A histidine near the end of a helix marks this site on L-2,4-diaminobutyric acid acetyltransferase from Bacillaceae, with lysines, a glutamine and leucines nearby. The binder is a nanobody, numbered sequentially along its chain. All structures and outcomes here are computed, and none has been tested experimentally.

Target: MTLTSIKTRTFRHPNINDGKKVWELVREIDVLDLNSSYYYLILCEYFSNTCMVAENEGEIVGFVSGFRHPEHHDILFVWQVAVAKSERGEGLATTLIQKLLKSDECSDIKAIQTTISPSNKASLALFRKLSEHLGANMVKTLRFSSDAFPGNEHEAEQTYEISPILGNGKEED

Starting nanobody: QVQLVESGGGLVQPGRSLRLSCAASGYDVEFGLSAWYRQAPGKQRELVASIATLGKTKYADSVKGRFTISRDNGKNTVYLQMNSLKPEDTAVYYCNVDAGDYWGQGTQVTVSS

The predicted pose of the binder on its target:
């Protein structure tokens, strides 16, 4: 194993064959809700155009999932972002989301929405940094109170919107 | 380790042009906000121009229309084209990448007759 090997990650939309490995990646990350393995198969097959995986030497080391807002199709809702511990400290989470935004399939996205539990300071920092990289504003909108969830097992969720997002990766000279 | 190597500064007459370069290693400029700041003696450091990862640019009012920020992802380099230079543009210019996390050591630009 080479910890200093060339940082040459590949980024691509997932396919159904990635579902198992994505599930295994998410399982190893304590702070993420682990969904059924079938959920990840559905994501990788039917929502592939709004998801992205990062590979390093054949291993999936990063995953972002999302979907287009059903009423505002130019808004990308970002659901889960998972990064292997071996890739920590290299900005892979923000890179994953930016690779997704730069893909042809997301070229018309004008805003990102996501939900963040108030105690999840790492996700808050991630999306604030992302908004800075995009030159966009990050604002709170809708809140799902803890009472909206069954039992007492879920913290409230704050919806954040990052907008405006300028173009599909075209750069001004 | 992130390293930024700035170049292109110097002494020029008013009305002339300079092109500053900031070559990065250990960091991929494609995926972070890049910026040029400047600091004149006795003044606070101020933003001159920035370029977001999807290409959105911002400029200080004092340089709009004269300066252009750009990025070459293949060379991992950020540029500042400075046209129609004025004596008030005299400052140390600093490259900044990753939305504030990394700074170059600065390059002097002096505009004087």
């Amino acid at each position: 194993m080479t910890l200093t090997s060339i940082k040459t990650r590949t980024f691509r939309h997932p396919n159904i064959n990635d579902g198992k490995k994505v599930w295994e990646l998410v399982r190893e990350i304590d702070v993420l809700d682990l969904n059924s393995s079938y959920y990840y198969l559905i994501l990788c097959e039917y929502f592939s155009n709004t998801c992205m995986v990062a590979e390093n030497e054949g291993e999936i080391v990063g995953f972002v999932s999302g979907f287009r807002h059903p009423e505002h199709h130019d808004i990308l809702f970002v659901w889960q972002v998972a990064v292997a511990k071996s890739e920590r400290g290299e900005g892979l989470a923000t890179t994953l989301i930016q690779k997704l935004l730069k893909s042809d399939e997301c070229s018309d996205i004008k805003a990102i929405q996501t939900t963040i539990s108030p105690s999840n300071k790492a996700s808050l920092a991630l999306f604030r940094k992302l908004s800075e990289h995009l030159g966009a504003n990050m604002v709170k909108t809708l809140r799902f109170s803890s009472d909206a969830f069954p039992g007492n097992e879920h913290e409230a969720e704050q919806t954040y919107e990052i907008s405006p997002i300028l173009g599909n990766g075209k750069e001004e000279d | 380790q992130v390293q930024l190597v700035e170049s292109g500064g110097g002494l020029v007459q008013p009305g002339r042009s300079l092109r500053l370069s900031c070559a990065a290693s250990g960091y991929d400029v494609e995926f972070g906000l890049s910026a040029w700041y400047r600091q004149a003696p006795g003044k606070q450091r101020e933003l001159v121009a920035s370029i977001a990862t999807l290409g959105k640019t911002k400029y200080a009012d004092s340089v709009k229309g004269r300066f252009t920020i750009s990025r070459d992802n293949g060379k991992n380099t950020v540029y500042l084209q400075m046209n129609s230079l004025k004596p008030e543009d005299t400052a140390v210019y600093y490259c900044n990448v990753d939305a504030g996390d990394y700074w170059g050591q600065g390059t002097q630009v002096t505009v004087s007759s």

The nanobody's CDR1 and CDR2 span the target's helical stretches Thr95–Lys102 and Lys129–Leu134, while CDR3 meets the second. Each mutant is built on and compared with the reference, the best design so far.

L33Y sends computed binding sharply down. The binder's Leu33 hydrogen-bonds through its backbone to the target's His133, and the mutant has no reliable pose. Tyrosine has the same backbone, so its bulky ring may be crowding that approach.

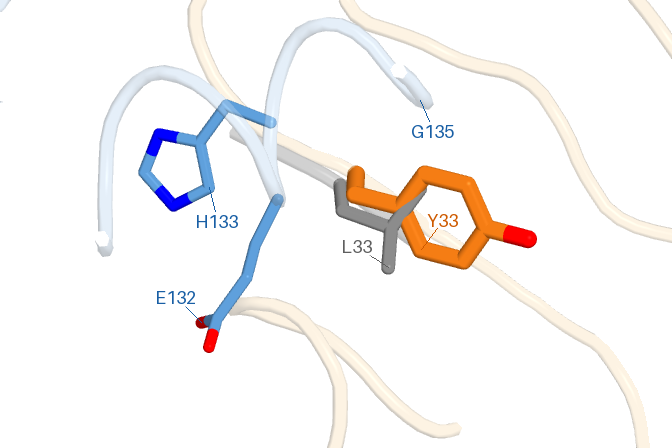
L33Y near target Glu132, His133 and Gly135, with the old side chain gray, the new one orange and target residues blue. Each close-up shows one of several predicted models, with close polar atoms joined by dashes; some don't hold up in repeat predictions, and the text doesn't count them.

A52V, L54I and G55S together are predicted to bind far worse. Binder Ala52 and Leu54 rest against target Leu134, with Leu54 also reaching Lys102, while Gly55 has no lasting contact. No dependable pose remains. Branching close to the backbone or losing a flexible glycine could distort CDR2, but the causes cannot be separated.

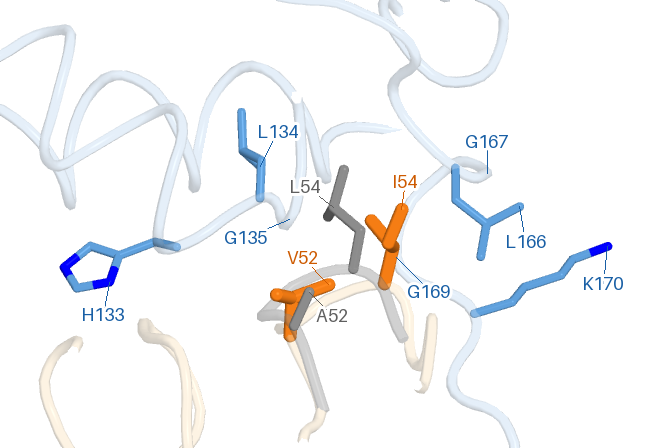
L54I and A52V, overlaid on the reference pose near target His133, Leu134 and Leu166.

F31I with K58F is predicted to stabilize the complex, and this mutant becomes the reference. Binder Phe31 lies across target Thr95, Gln98, Lys99 and Lys102. The smaller Ile31 keeps Gln98 and Lys99, and neighboring Gly32 takes over the backbone hydrogen bond to Gln98. Binder Lys58 only grazes target Gly135, and Phe58 finds no steady partner. Elsewhere on the nanobody, Glu30 settles against target Lys102, Arg19 gains a salt bridge to Glu172, and Lys56 leaves Leu166. CDR1 may fit the helix better, though neither swap is tested alone.

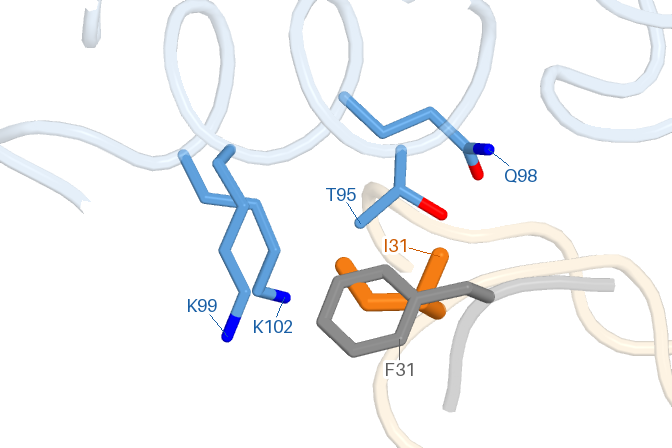
F31I beside target Thr95, Gln98, Lys99 and Lys102.

With D101Q, computed binding goes up, and the swap is carried forward. Binder Asp101 forms a salt bridge with target Lys129, whereas Gln101 makes no persistent contact. The contacts do not explain the gain, although exposed salt bridges often contribute little because water competes for both charges.

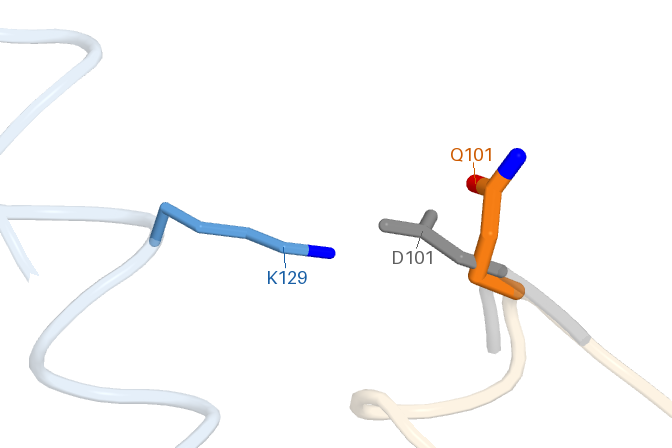
D101Q and target Lys129.

I31T plus G32D is expected to hurt badly. In the reference, binder Ile31 leans on target Gln98 and Lys99, and the Gly32 backbone bonds to Gln98. The mutant's placement is uncertain. Threonine offers less nonpolar surface and aspartate adds bulk and charge close to the helix, so either could be responsible.

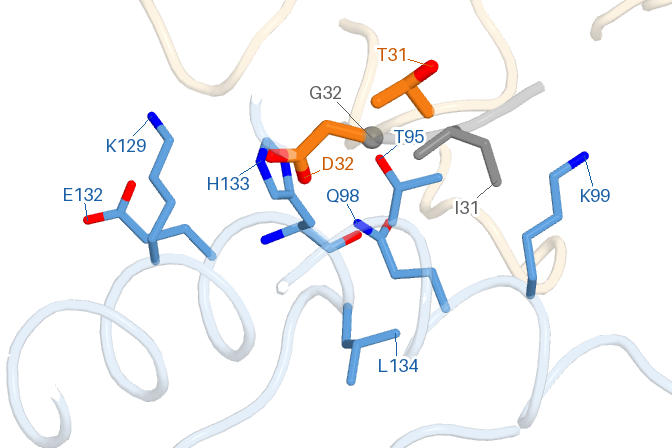
I31T and G32D, overlaid on the reference pose near target Gln98, Lys99 and His133.

E30D, T57L and D98G leave computed binding about level, and the reference stands. Like Glu30, the shorter binder Asp30 pairs with target Lys102. Leu57 gives up the faint contact of Thr57 with target Asn168. Binder Gly98 lacks the hydrogen bond from Asp98 to target His133, but its backbone bonds to Lys129. The pose shifts, bringing binder Ala99 against target Glu132 and His133 and returning the Gln98 bond from Gly32 to Ile31. Gains and losses may cancel.

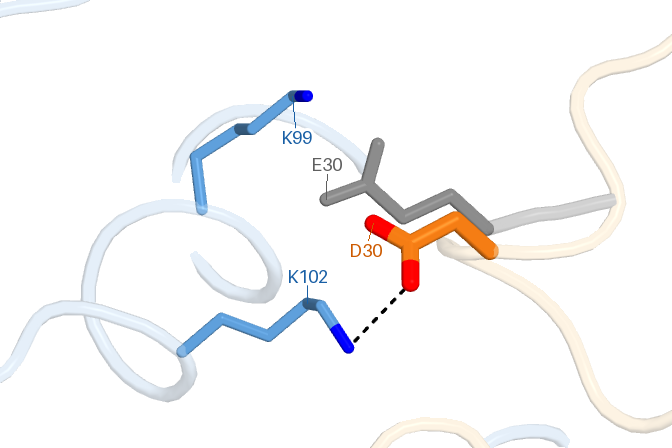
E30D beside target Lys99 and Lys102.

T57I is predicted to be harmless but no improvement, and is not kept. The slight contact of binder Thr57 with target Asn168 disappears, while binder Ile31 picks up Lys102. Position 57 seems too peripheral for this swap to matter.

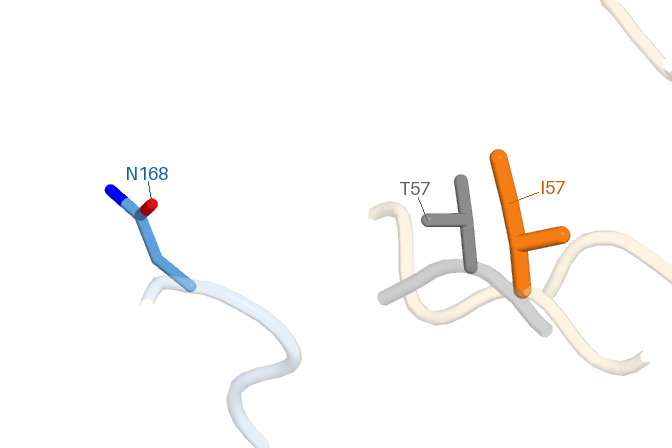
T57I and target Asn168.

K56V with A99N is predicted to destabilize the complex severely, leaving no trustworthy pose. Binder Lys56 hydrogen-bonds to the backbone of target Gly135 and Pro164 and lies against Gly167, while binder Ala99 brushes Lys129, Glu132 and His133. Valine has neither the reach nor the amino group to serve those backbone carbonyls. That is a plausible cause, but asparagine might also crowd the helix.

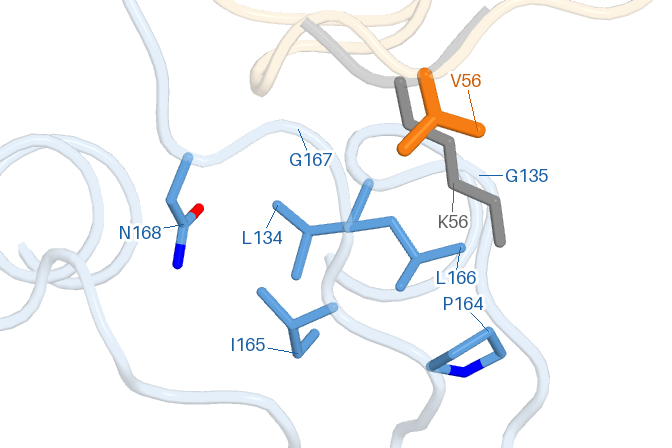
K56V among target Gly135, Pro164, Leu166 and Gly167.

Computed binding drops steeply for G32M with D98L. The binder's Gly32 backbone bonds to target Gln98, and its Asp98 bonds to target His133. The mutant cannot be placed with confidence. Methionine may not fit where glycine sits, and leucine puts a nonpolar group in a polar spot.

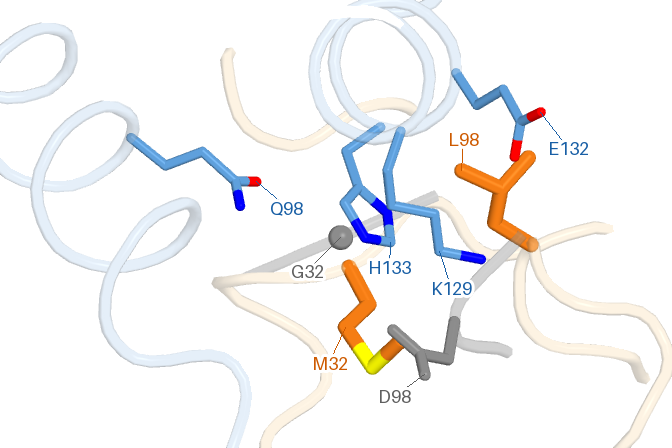
D98L and G32M, overlaid on the reference pose near target Gln98, Lys129 and His133.

D98G alone makes little difference to predicted binding and is set aside. The hydrogen bond from binder Asp98 to target His133 is lost, and Gly98 only skims Lys129 and His133. That bond appears dispensable, so the preceding drop more likely reflects added bulk or the loss of Gly32.

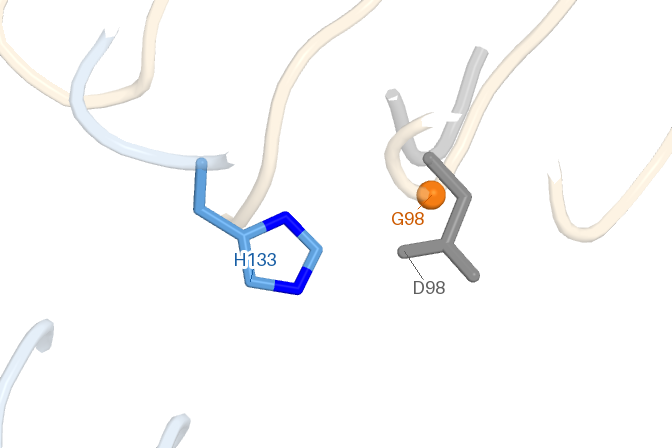
D98G and target His133.

T53Q is predicted to be very harmful. Binder Thr53 bridges both helices: it hydrogen-bonds to target Gln98, lies against Gln98 and Lys102, and holds the His133 backbone through both its own backbone and its hydroxyl. Gln53 keeps the backbone pairing, bonds to the Gln98 backbone and adds contact with Leu134, but loses the side-chain bond to His133. Nearby, binder Leu54 leaves target Leu101, Ile31 leaves Lys99, and the Gln98 bond moves from Gly32 to Ile31. Although binder Ala99 gains contact with His133, glutamine seems too long to replace a short, well-placed hydroxyl.

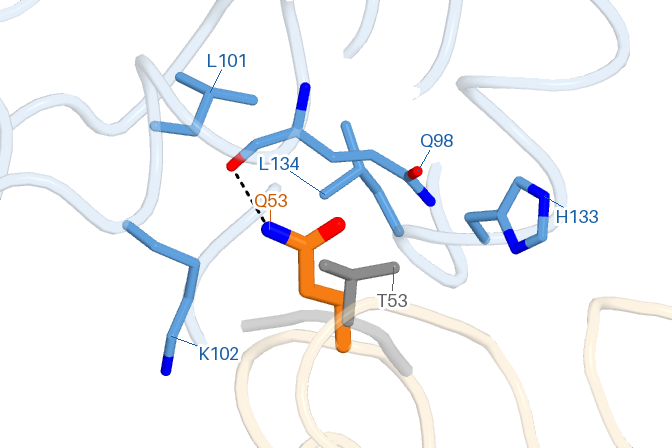
T53Q among target Gln98, Leu101, Lys102, His133 and Leu134.

V29I, E30D and T57L together are expected to help, and they form the new reference. Binder position 29 has no steady contact before or after, Asp30 preserves the packing and salt bridge with target Lys102, and Leu57 grazes Lys170 instead of Asn168. The pose shifts, and binder Ala99 comes to rest on target Glu132 and His133. The earlier neutral mutant with E30D and T57L also gained that packing, so it cannot fully explain the result. Ile29 might shape CDR1, but it is never tested alone.

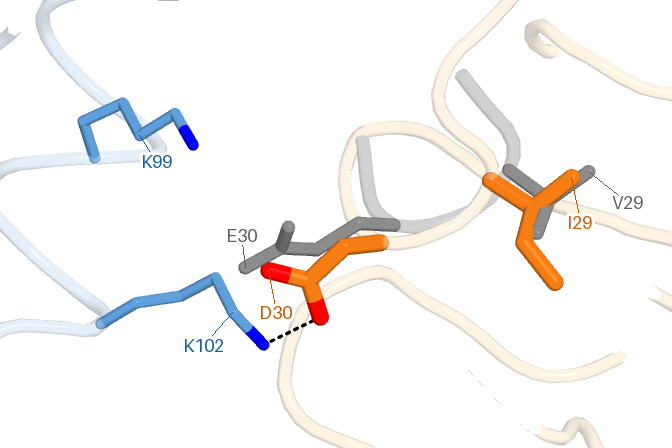
E30D and V29I near target Lys99 and Lys102.

The mutant carrying L33F and L54V is predicted to bind much worse and has no settled pose. In the reference, binder Leu33 both bonds to and lies against target His133, and Leu54 nestles among Leu101, Lys102, Leu134, Ile165 and Leu166. Valine would probably underfill that largely hydrophobic patch, while phenylalanine may crowd the histidine.

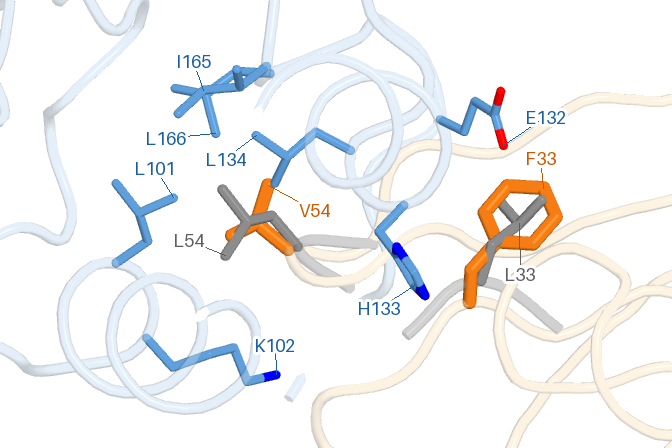
L54V and L33F near target Leu101, His133, Leu134, Ile165 and Leu166.

Combining D30N, I31T and L33T pulls computed binding far down, with no credible pose. Asparagine removes the charge that pairs binder Asp30 with target Lys102. The threonines shrink the nonpolar surface that binder Ile31 offers to Thr95, Gln98 and Lys99, and that Leu33 offers to His133. Any of these losses could contribute.

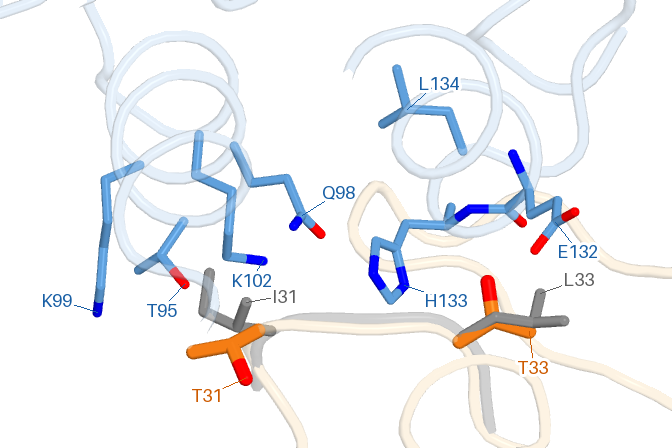
I31T and L33T, overlaid on the reference pose near target Thr95, Gln98, Lys99 and His133.

L33Y, G55E and A99Y are expected to hurt greatly, and the pose is unresolved. Binder Leu33 and Ala99 both sit against target His133, with Ala99 also touching Glu132 and bonding through its backbone to Lys129. Gly55 has no lasting partner. L33Y was already predicted to be damaging alone, so this says little about the other swaps.

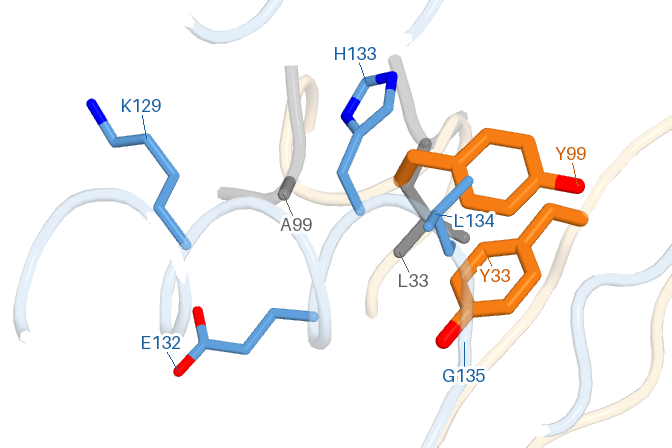
A99Y and L33Y near target Lys129, Glu132 and His133.

The best design carries V29I, E30D, F31I, T57L, K58F and D101Q. It is predicted to bind far better than the start, with a confidently modelled interface, although binder Arg71 sits near the like-charged target Lys102.

Final nanobody: QVQLVESGGGLVQPGRSLRLSCAASGYDIDIGLSAWYRQAPGKQRELVASIATLGKLFYADSVKGRFTISRDNGKNTVYLQMNSLKPEDTAVYYCNVDAGQYWGQGTQVTVSS

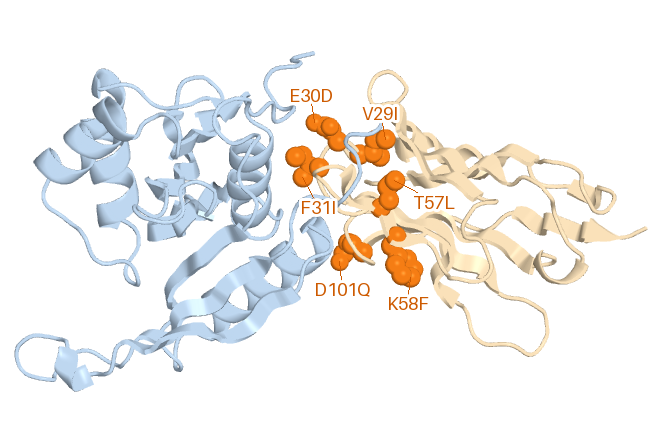
The final complex, with the target pale blue, the binder pale orange and side chains that differ from the start as orange spheres.

For this target, the predictions favor a close fit across both helices. The clearest preferences are binder Thr53, whose short polar side chain sits between target Gln98 and His133, and Leu33 against His133. With less certainty, since the evidence comes from combined swaps, they favor an acid at binder position 30 for target Lys102, isoleucine at 31 along the helix, and glycine at 32. The same caution applies to Leu54 in the hydrophobic patch, Lys56 reaching the target's loop backbone, and small residues at 52 and 99. Binder position 57 tolerates hydrophobic swaps, 98 can lose its side chain, and 101 does better as glutamine than aspartate. The models argue against an aromatic ring at 33 and a long side chain at 53, and more tentatively against enlarging Gly32 or trading the nonpolar contacts at 31 and 33 for threonine.